A binder for this site on oligoribonuclease has to cover a surface where charged side chains sit among proline and aromatic rings, burying the nonpolar parts while leaving the polar groups with partners or water. All structures and outcomes here come from a structural model, so they are plausible predictions that no experiment has checked.

Target sequence: MDKKNNLVWIDLEMTGLDPQHDEIIEIATIVTDAQLNILAEGPVIAVYQPEPILAQMDAWNQKHHGASGLIERVRQSSFNTLEAEAQTLSFLEQYSEKGRSPICGNSICQDRRFLSRLMPRLEAFFHYRNLDVSTIKELVARWYPEHYFHKNTTHQALQDIRDSIDELRHYRQRIFVNPS

Starting minibinder, 63 residues: QSLRDSMSEEEFDDFMYEARPMLAEAALAGNPEARRLYDKSVPSVGNLTDDDYQAILRLMAEQ

This is the structural model for those sequences.
Amino acid sequence: MDKKNNLVWIDLEMTGLDPQHDEIIEIATIVTDAQLNILAEGPVIAVYQPEPILAQMDAWNQKHHGASGLIERVRQSSFNTLEAEAQTLSFLEQYSEKGRSPICGNSICQDRRFLSRLMPRLEAFFHYRNLDVSTIKELVARWYPEHYFHKNTTHQALQDIRDSIDELRHYRQRIFVNPS
Amino acid sequence: QSLRDSMSEEEFDDFMYEARPMLAEAALAGNPEARRLYDKSVPSVGNLTDDDYQAILRLMAEQ
């Protein structure tokens, strides 16, 4: 299997929006080929965080992550941040080539900021460029609003990644010029 | 003349392929120069100056 052109898709859940002070509480990855066919779905890892960290979340994050069941999975997790990084890297190395894939997803610059502080080995596994579906979404909203992709956010990390992949497939089919 | 401008895109990709993991490991190991360079590069590799590229080359040679 030629892994050079495979794409790594990632979703993080965090205790808040500040990459310098907030923590990762969930990580999931999917690997696709260059044509967006899913090759493998990675582990969905709730990342252990101690109660003082969880207690510092604002009311919205406490409510949101409580309602999804993520807070309880975090409390019960056997994986700290370092171990979650290692498990994720072990999966990615089976299906993709180090340094080749951009980091893929929606609003992915925020995820990269968290990774740079908390999971720098995983951050450095990616090429330095991003594949941010939200950039295309912004252009579609302005230039092709009839092709805007509407999705309902789920509470399941793998499904949110599949939705990002589906969004890019939607745009490829409707607004990208097909090779002849 | 900038060192960056002397590299093709492919040459720069190969350079960063080697540099980024080295900087990350050295930063985790406590090297303050590696930490500075790594942190500076992550928002954009365009943040790196010619002096920064020379520092990266020196660090790579020390491996």

The binder meets the target mainly through helix 1, with help from helix 2 and a loop. Each candidate is made from the baseline, the best design so far, and compared with it.

The first candidate, L28E with V42Y, is far less likely to bind, by the model. In the baseline, L28 on helix 1 lies against the target's P120 and R121, and V42 on helix 2 against its R112, S116 and E123. The candidate cannot be placed reliably, perhaps because of the new charge, the added bulk or both.

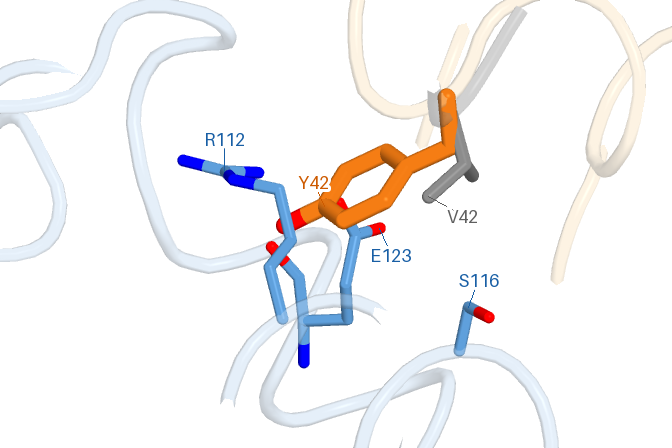
V42Y is overlaid on the baseline pose, with the old side chain gray, the new one orange and target R112, S116 and E123 blue. These views use one predicted model apiece and draw its polar contacts as dashes; only those that persist from model to model count as bonds in the text.

R20K with E25V, both on helix 1, is predicted to impair binding severely. R20 forms a salt bridge with target E123 and hydrogen bonds to the backbone of E123 and F126, while the binder's E25 pairs with target R121. Lysine offers fewer hydrogen bonds than arginine and valine has no charge, and either could explain why no dependable pose emerges.

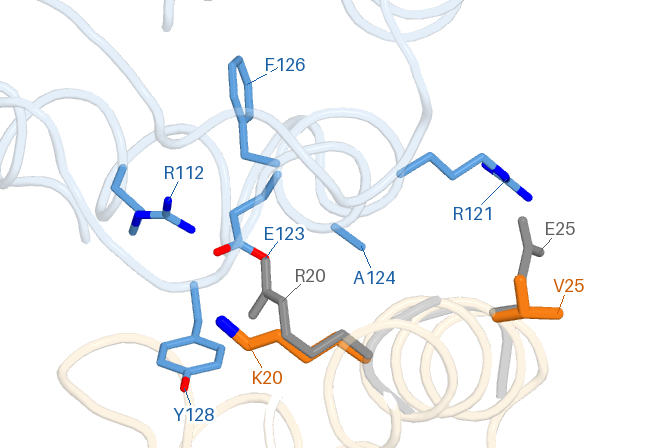
R20K and E25V are overlaid near target R112, R121, E123 and F126.

With P21Q alone, the modelled interaction gets much weaker. The helix 1 proline rests against target K98, and with glutamine the binder's placement becomes uncertain. This baseline may depend on the ring's contact or on the shape it gives the helix.

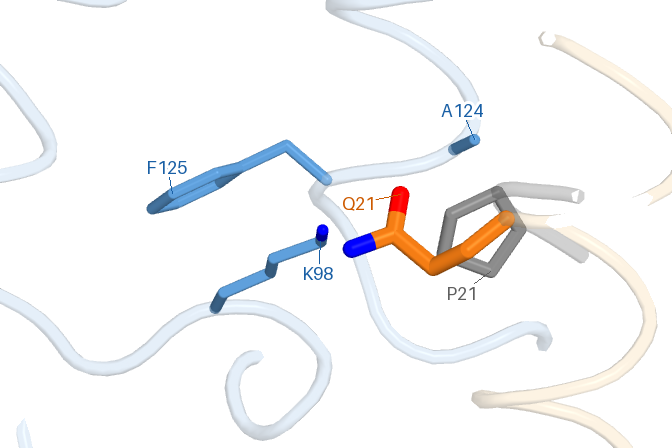
P21Q is overlaid near target K98, A124 and F125.

S2T with A24V is predicted to improve binding, and both edits enter the baseline. Loop position 2 makes no lasting target contact with either residue. On helix 1, A24 touches only target P120, whereas valine also reaches R121. That extra nonpolar contact is the likelier cause, though the edits are not separated.

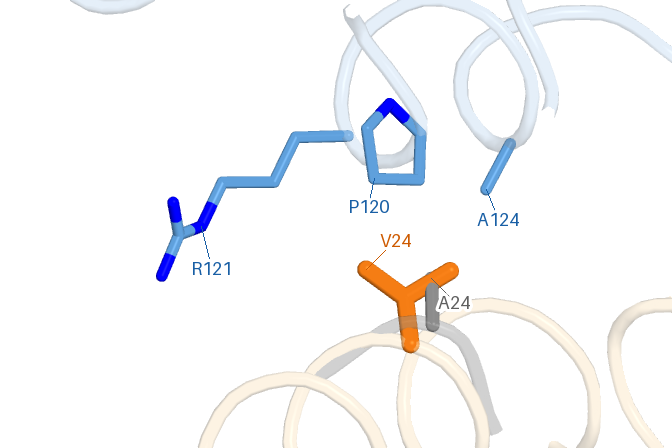
A24V is shown with target P120, R121 and A124.

L3V with D39L makes binding much less likely, by the model. Neither L3 in a loop nor D39 on helix 2 holds a target contact, so the contacts do not explain why the candidate lacks a reliable pose.

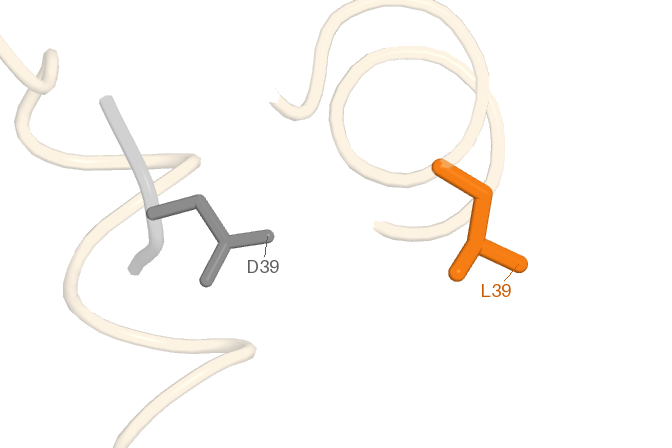
D39L is overlaid on the baseline pose, with no target residue close enough to draw.

D14E with E25Y, both on helix 1, greatly weakens the modelled interaction and leaves the pose unresolved. D14 has no consistent target partner, while tyrosine cannot reproduce E25's salt bridge to target R121. The lost charge is therefore the more obvious suspect.

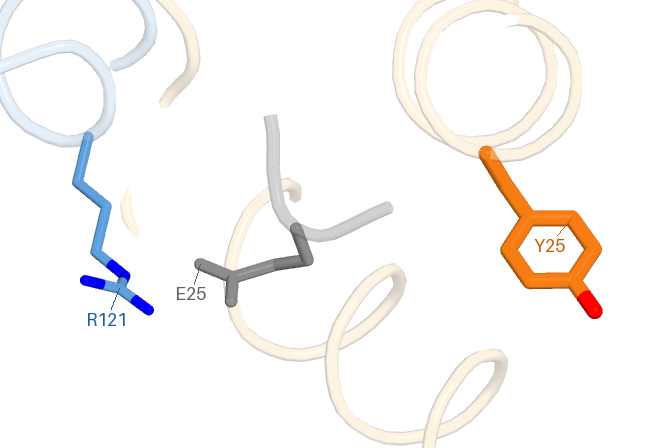
E25Y is overlaid beside target R121.

D13N with V24A is predicted to impair binding sharply. On helix 1, D13 hydrogen bonds to target H127 and Y128, and V24 covers target P120 and R121. The candidate has no trustworthy placement. Since the starting design tolerates alanine at 24, suspicion falls on exchanging aspartate's charged acceptor group for a neutral amide.

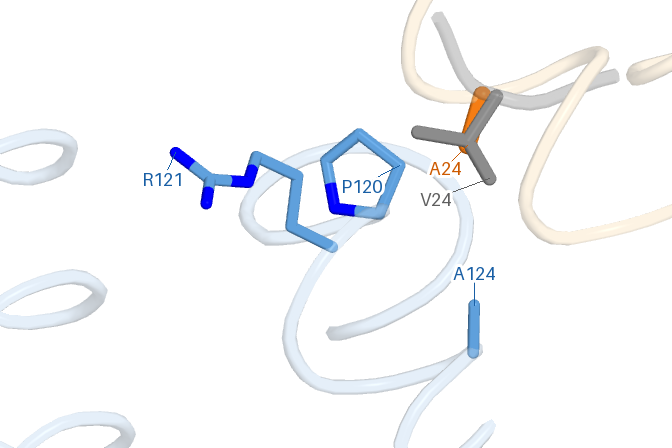
V24A appears with target P120, R121 and A124.

The candidate with A26L and L37I is more likely to bind, by the model, and becomes the baseline. Neither position, on helices 1 and 2 respectively, engages the target before or after, and the binder's Y17 loses its contact with target K98. The contacts do not explain the gain, although altered packing within the binder might.

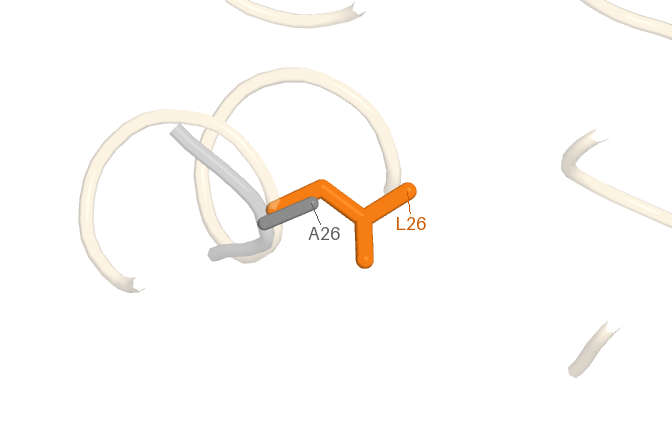
A26L is shown with no target residue close enough to draw.

Under E25H and V42S, the modelled interaction gets far weaker and no clear pose remains. Histidine removes the negative charge facing target R121, and serine puts a small polar group where valine meets target R112 and S116. Either loss could be responsible.

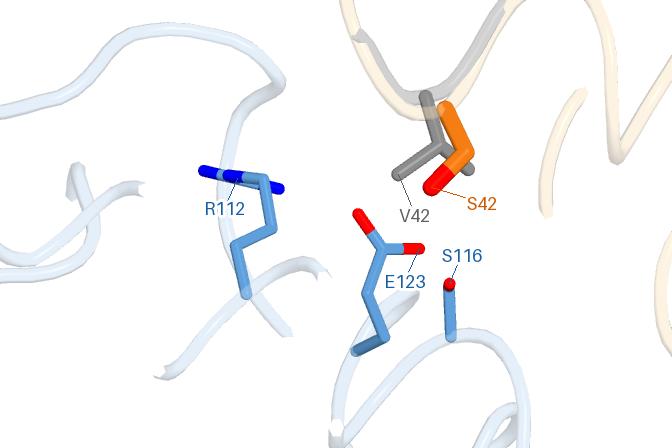
V42S is overlaid near target R112, S116 and E123.

M16F with Y17D, both on helix 1, is much less likely to bind, by the model. M16 leans on target Y128, and Y17 on target G99 and R100. A rigid ring may fit poorly in place of flexible methionine, and aspartate lacks tyrosine's broad surface, but the pose is too uncertain to check either idea.

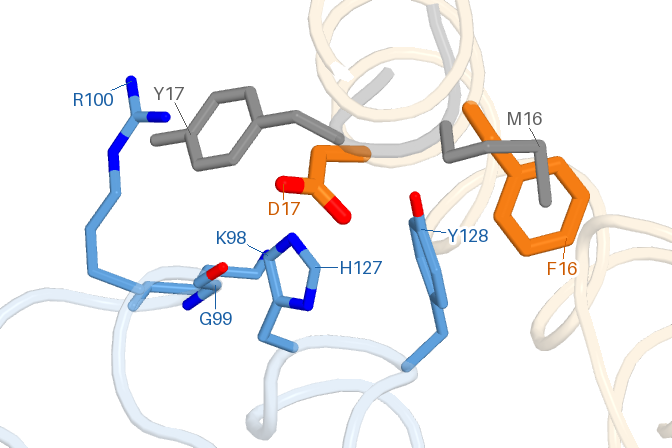
M16F and Y17D are overlaid near target K98, G99, R100, H127 and Y128.

E9P with V24W is predicted to impair binding greatly. On helix 1, proline gives up E9's salt bridge to target R129. The binder adopts a different pose, in which W24 leaves the target's P120 and R121 for its Y48, S78, F79 and N80 and hydrogen bonds to its E83. Tryptophan may be too large for the original site, and proline may also disturb the helix.

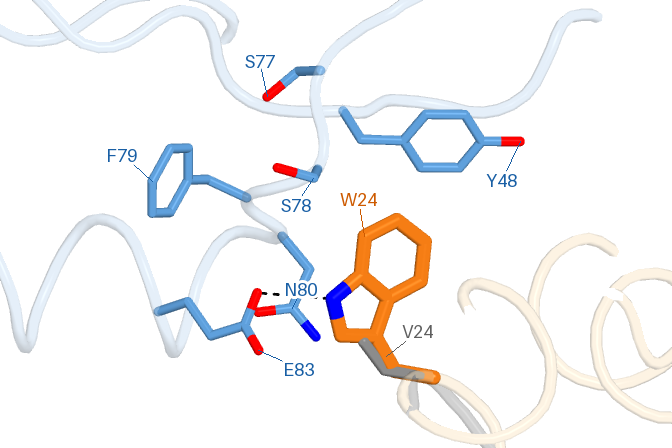
V24W is shown near target Y48, S78, F79, N80 and E83, with the old binder laid onto the new pose.

P21Q, tried on the present baseline, strengthens the modelled interaction and is carried forward. Glutamine trades proline's contact with target K98 for a hydrogen bond to the backbone of target A124. The binder's Y17 gains contacts with target K98 and F125, while its R20 loses the backbone bond to target F126 and the contact with Y128. The same edit fares very badly in the starting design, so the intervening edits presumably let glutamine settle into a useful position.

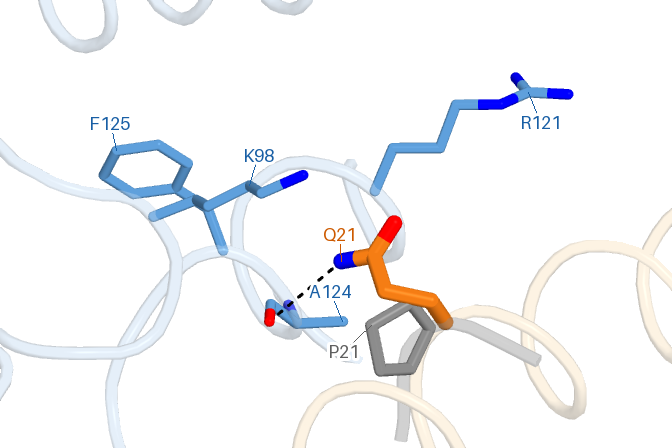
P21Q appears with target K98, R121, A124 and F125.

Y17W with E25W leaves the binder far less likely to bind, by the model, and without a dependable placement. Y17 now fits against target K98, G99 and F125, where a larger ring may be crowded. The other tryptophan removes the salt bridge to target R121.

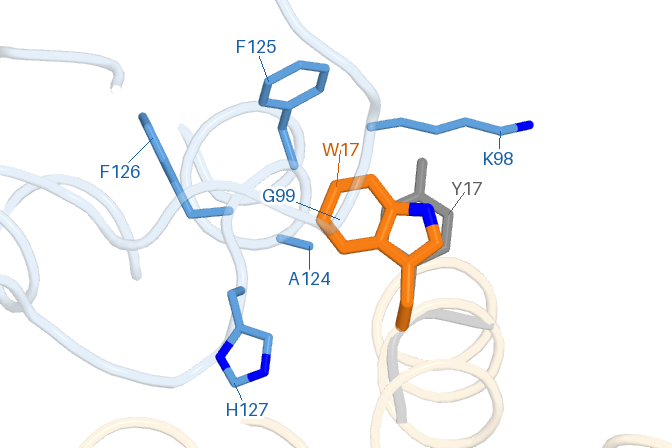
Y17W is overlaid near target K98, G99 and F125.

With Q21F, the modelled interaction gets much weaker. The phenyl ring cannot donate glutamine's hydrogen bond to target A124 and finds no lasting contact of its own. The binder's Y17, R20 and E25 also lose their packing against target F125, A124 and R121 respectively, suggesting that the edit unsettles this stretch of helix 1.

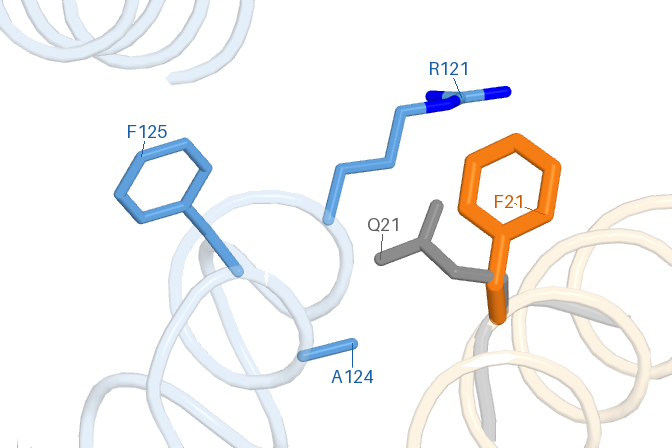
Q21F is shown with target R121, A124 and F125.

E25Y with V45I is predicted to impair binding heavily, and the pose is unclear. V45, in a loop, touches target Y128, where isoleucine would add bulk. Tyrosine again removes the charge pairing with target R121, so V45I cannot be judged separately.

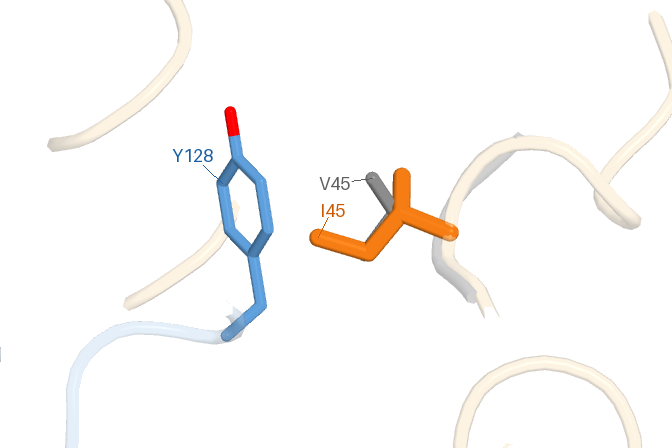
V45I is overlaid beside target Y128.

L28Y with V42A is less likely to bind, by the model. Tyrosine keeps leucine's contacts with target P120 and R121, but alanine only grazes target S116 and E123, and the binder's Y38 no longer lies against E123. Looser packing along helix 2 is a reasonable explanation, though tyrosine may contribute.

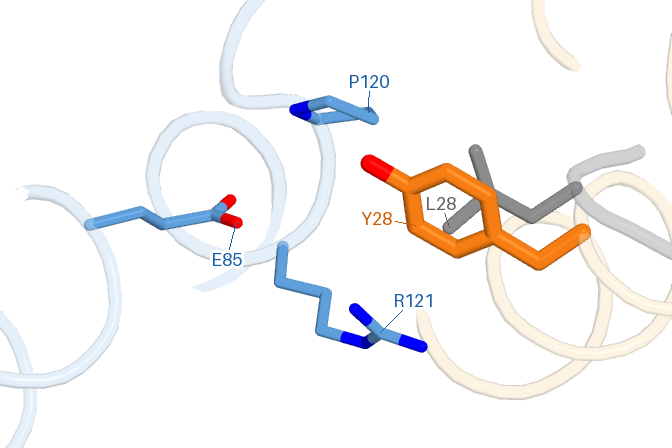
L28Y appears with target E85, P120 and R121.

E25F with R35M weakens the modelled interaction greatly, leaving no reliable pose. R35 on helix 2 only brushes target S116, whereas E25 both lies against target R121 and pairs with its charge. Losing that pairing seems the likelier cause.

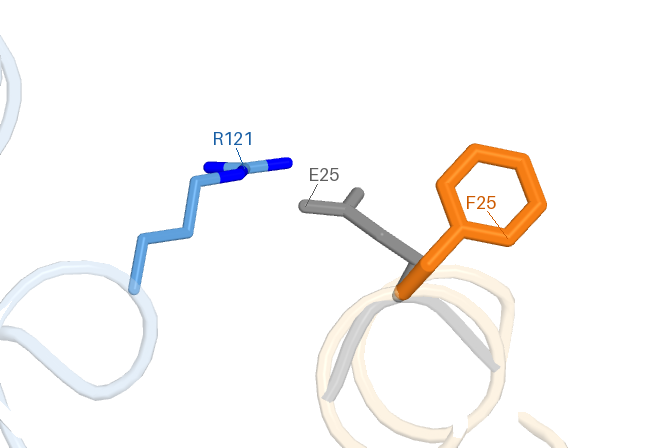
E25F is overlaid beside target R121.

The best design carries S2T, P21Q, A24V, A26L and L37I. By the model, it is far more likely to bind than the start, and its interface is predicted with confidence.

Final sequence: QTLRDSMSEEEFDDFMYEARQMLVELALAGNPEARRIYDKSVPSVGNLTDDDYQAILRLMAEQ

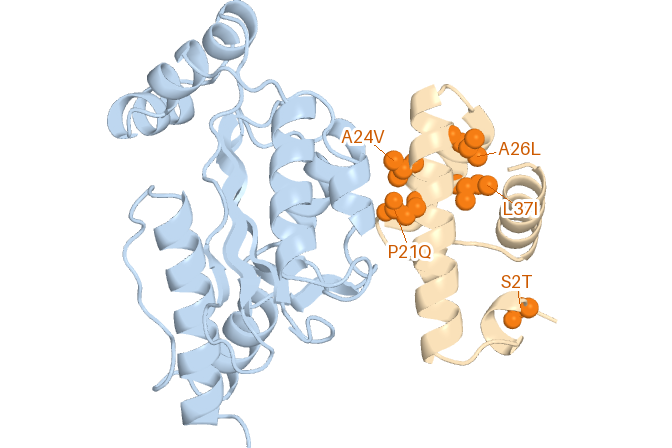
The final complex has the target in pale blue, the binder in pale orange and the side chains that differ from the start as orange spheres.

The predictions favor a binder whose helix 1 answers the target's charges: E9 against target R129, R20 against target E123 and E25 against target R121, with D13 hydrogen bonding to target H127 and Y128. Every candidate that replaces one of these four binder residues fares much worse, although each also carries a second edit. At position 21 they favor glutamine, which reaches the backbone of target A124, but only with the earlier retained edits in place.

Around these polar contacts, the predictions favor medium-sized nonpolar side chains: V24 and L28 over target P120 and R121, and V42 against target S116 and E123. The binder's Y17 covers target K98, G99 and F125, and its M16 and V45 meet target Y128. Its F12 and Y38 also line the interface but are untested. The changes to avoid appear to be removing the paired charges, shrinking position 42 and adding aromatic bulk along the contact face of helix 1.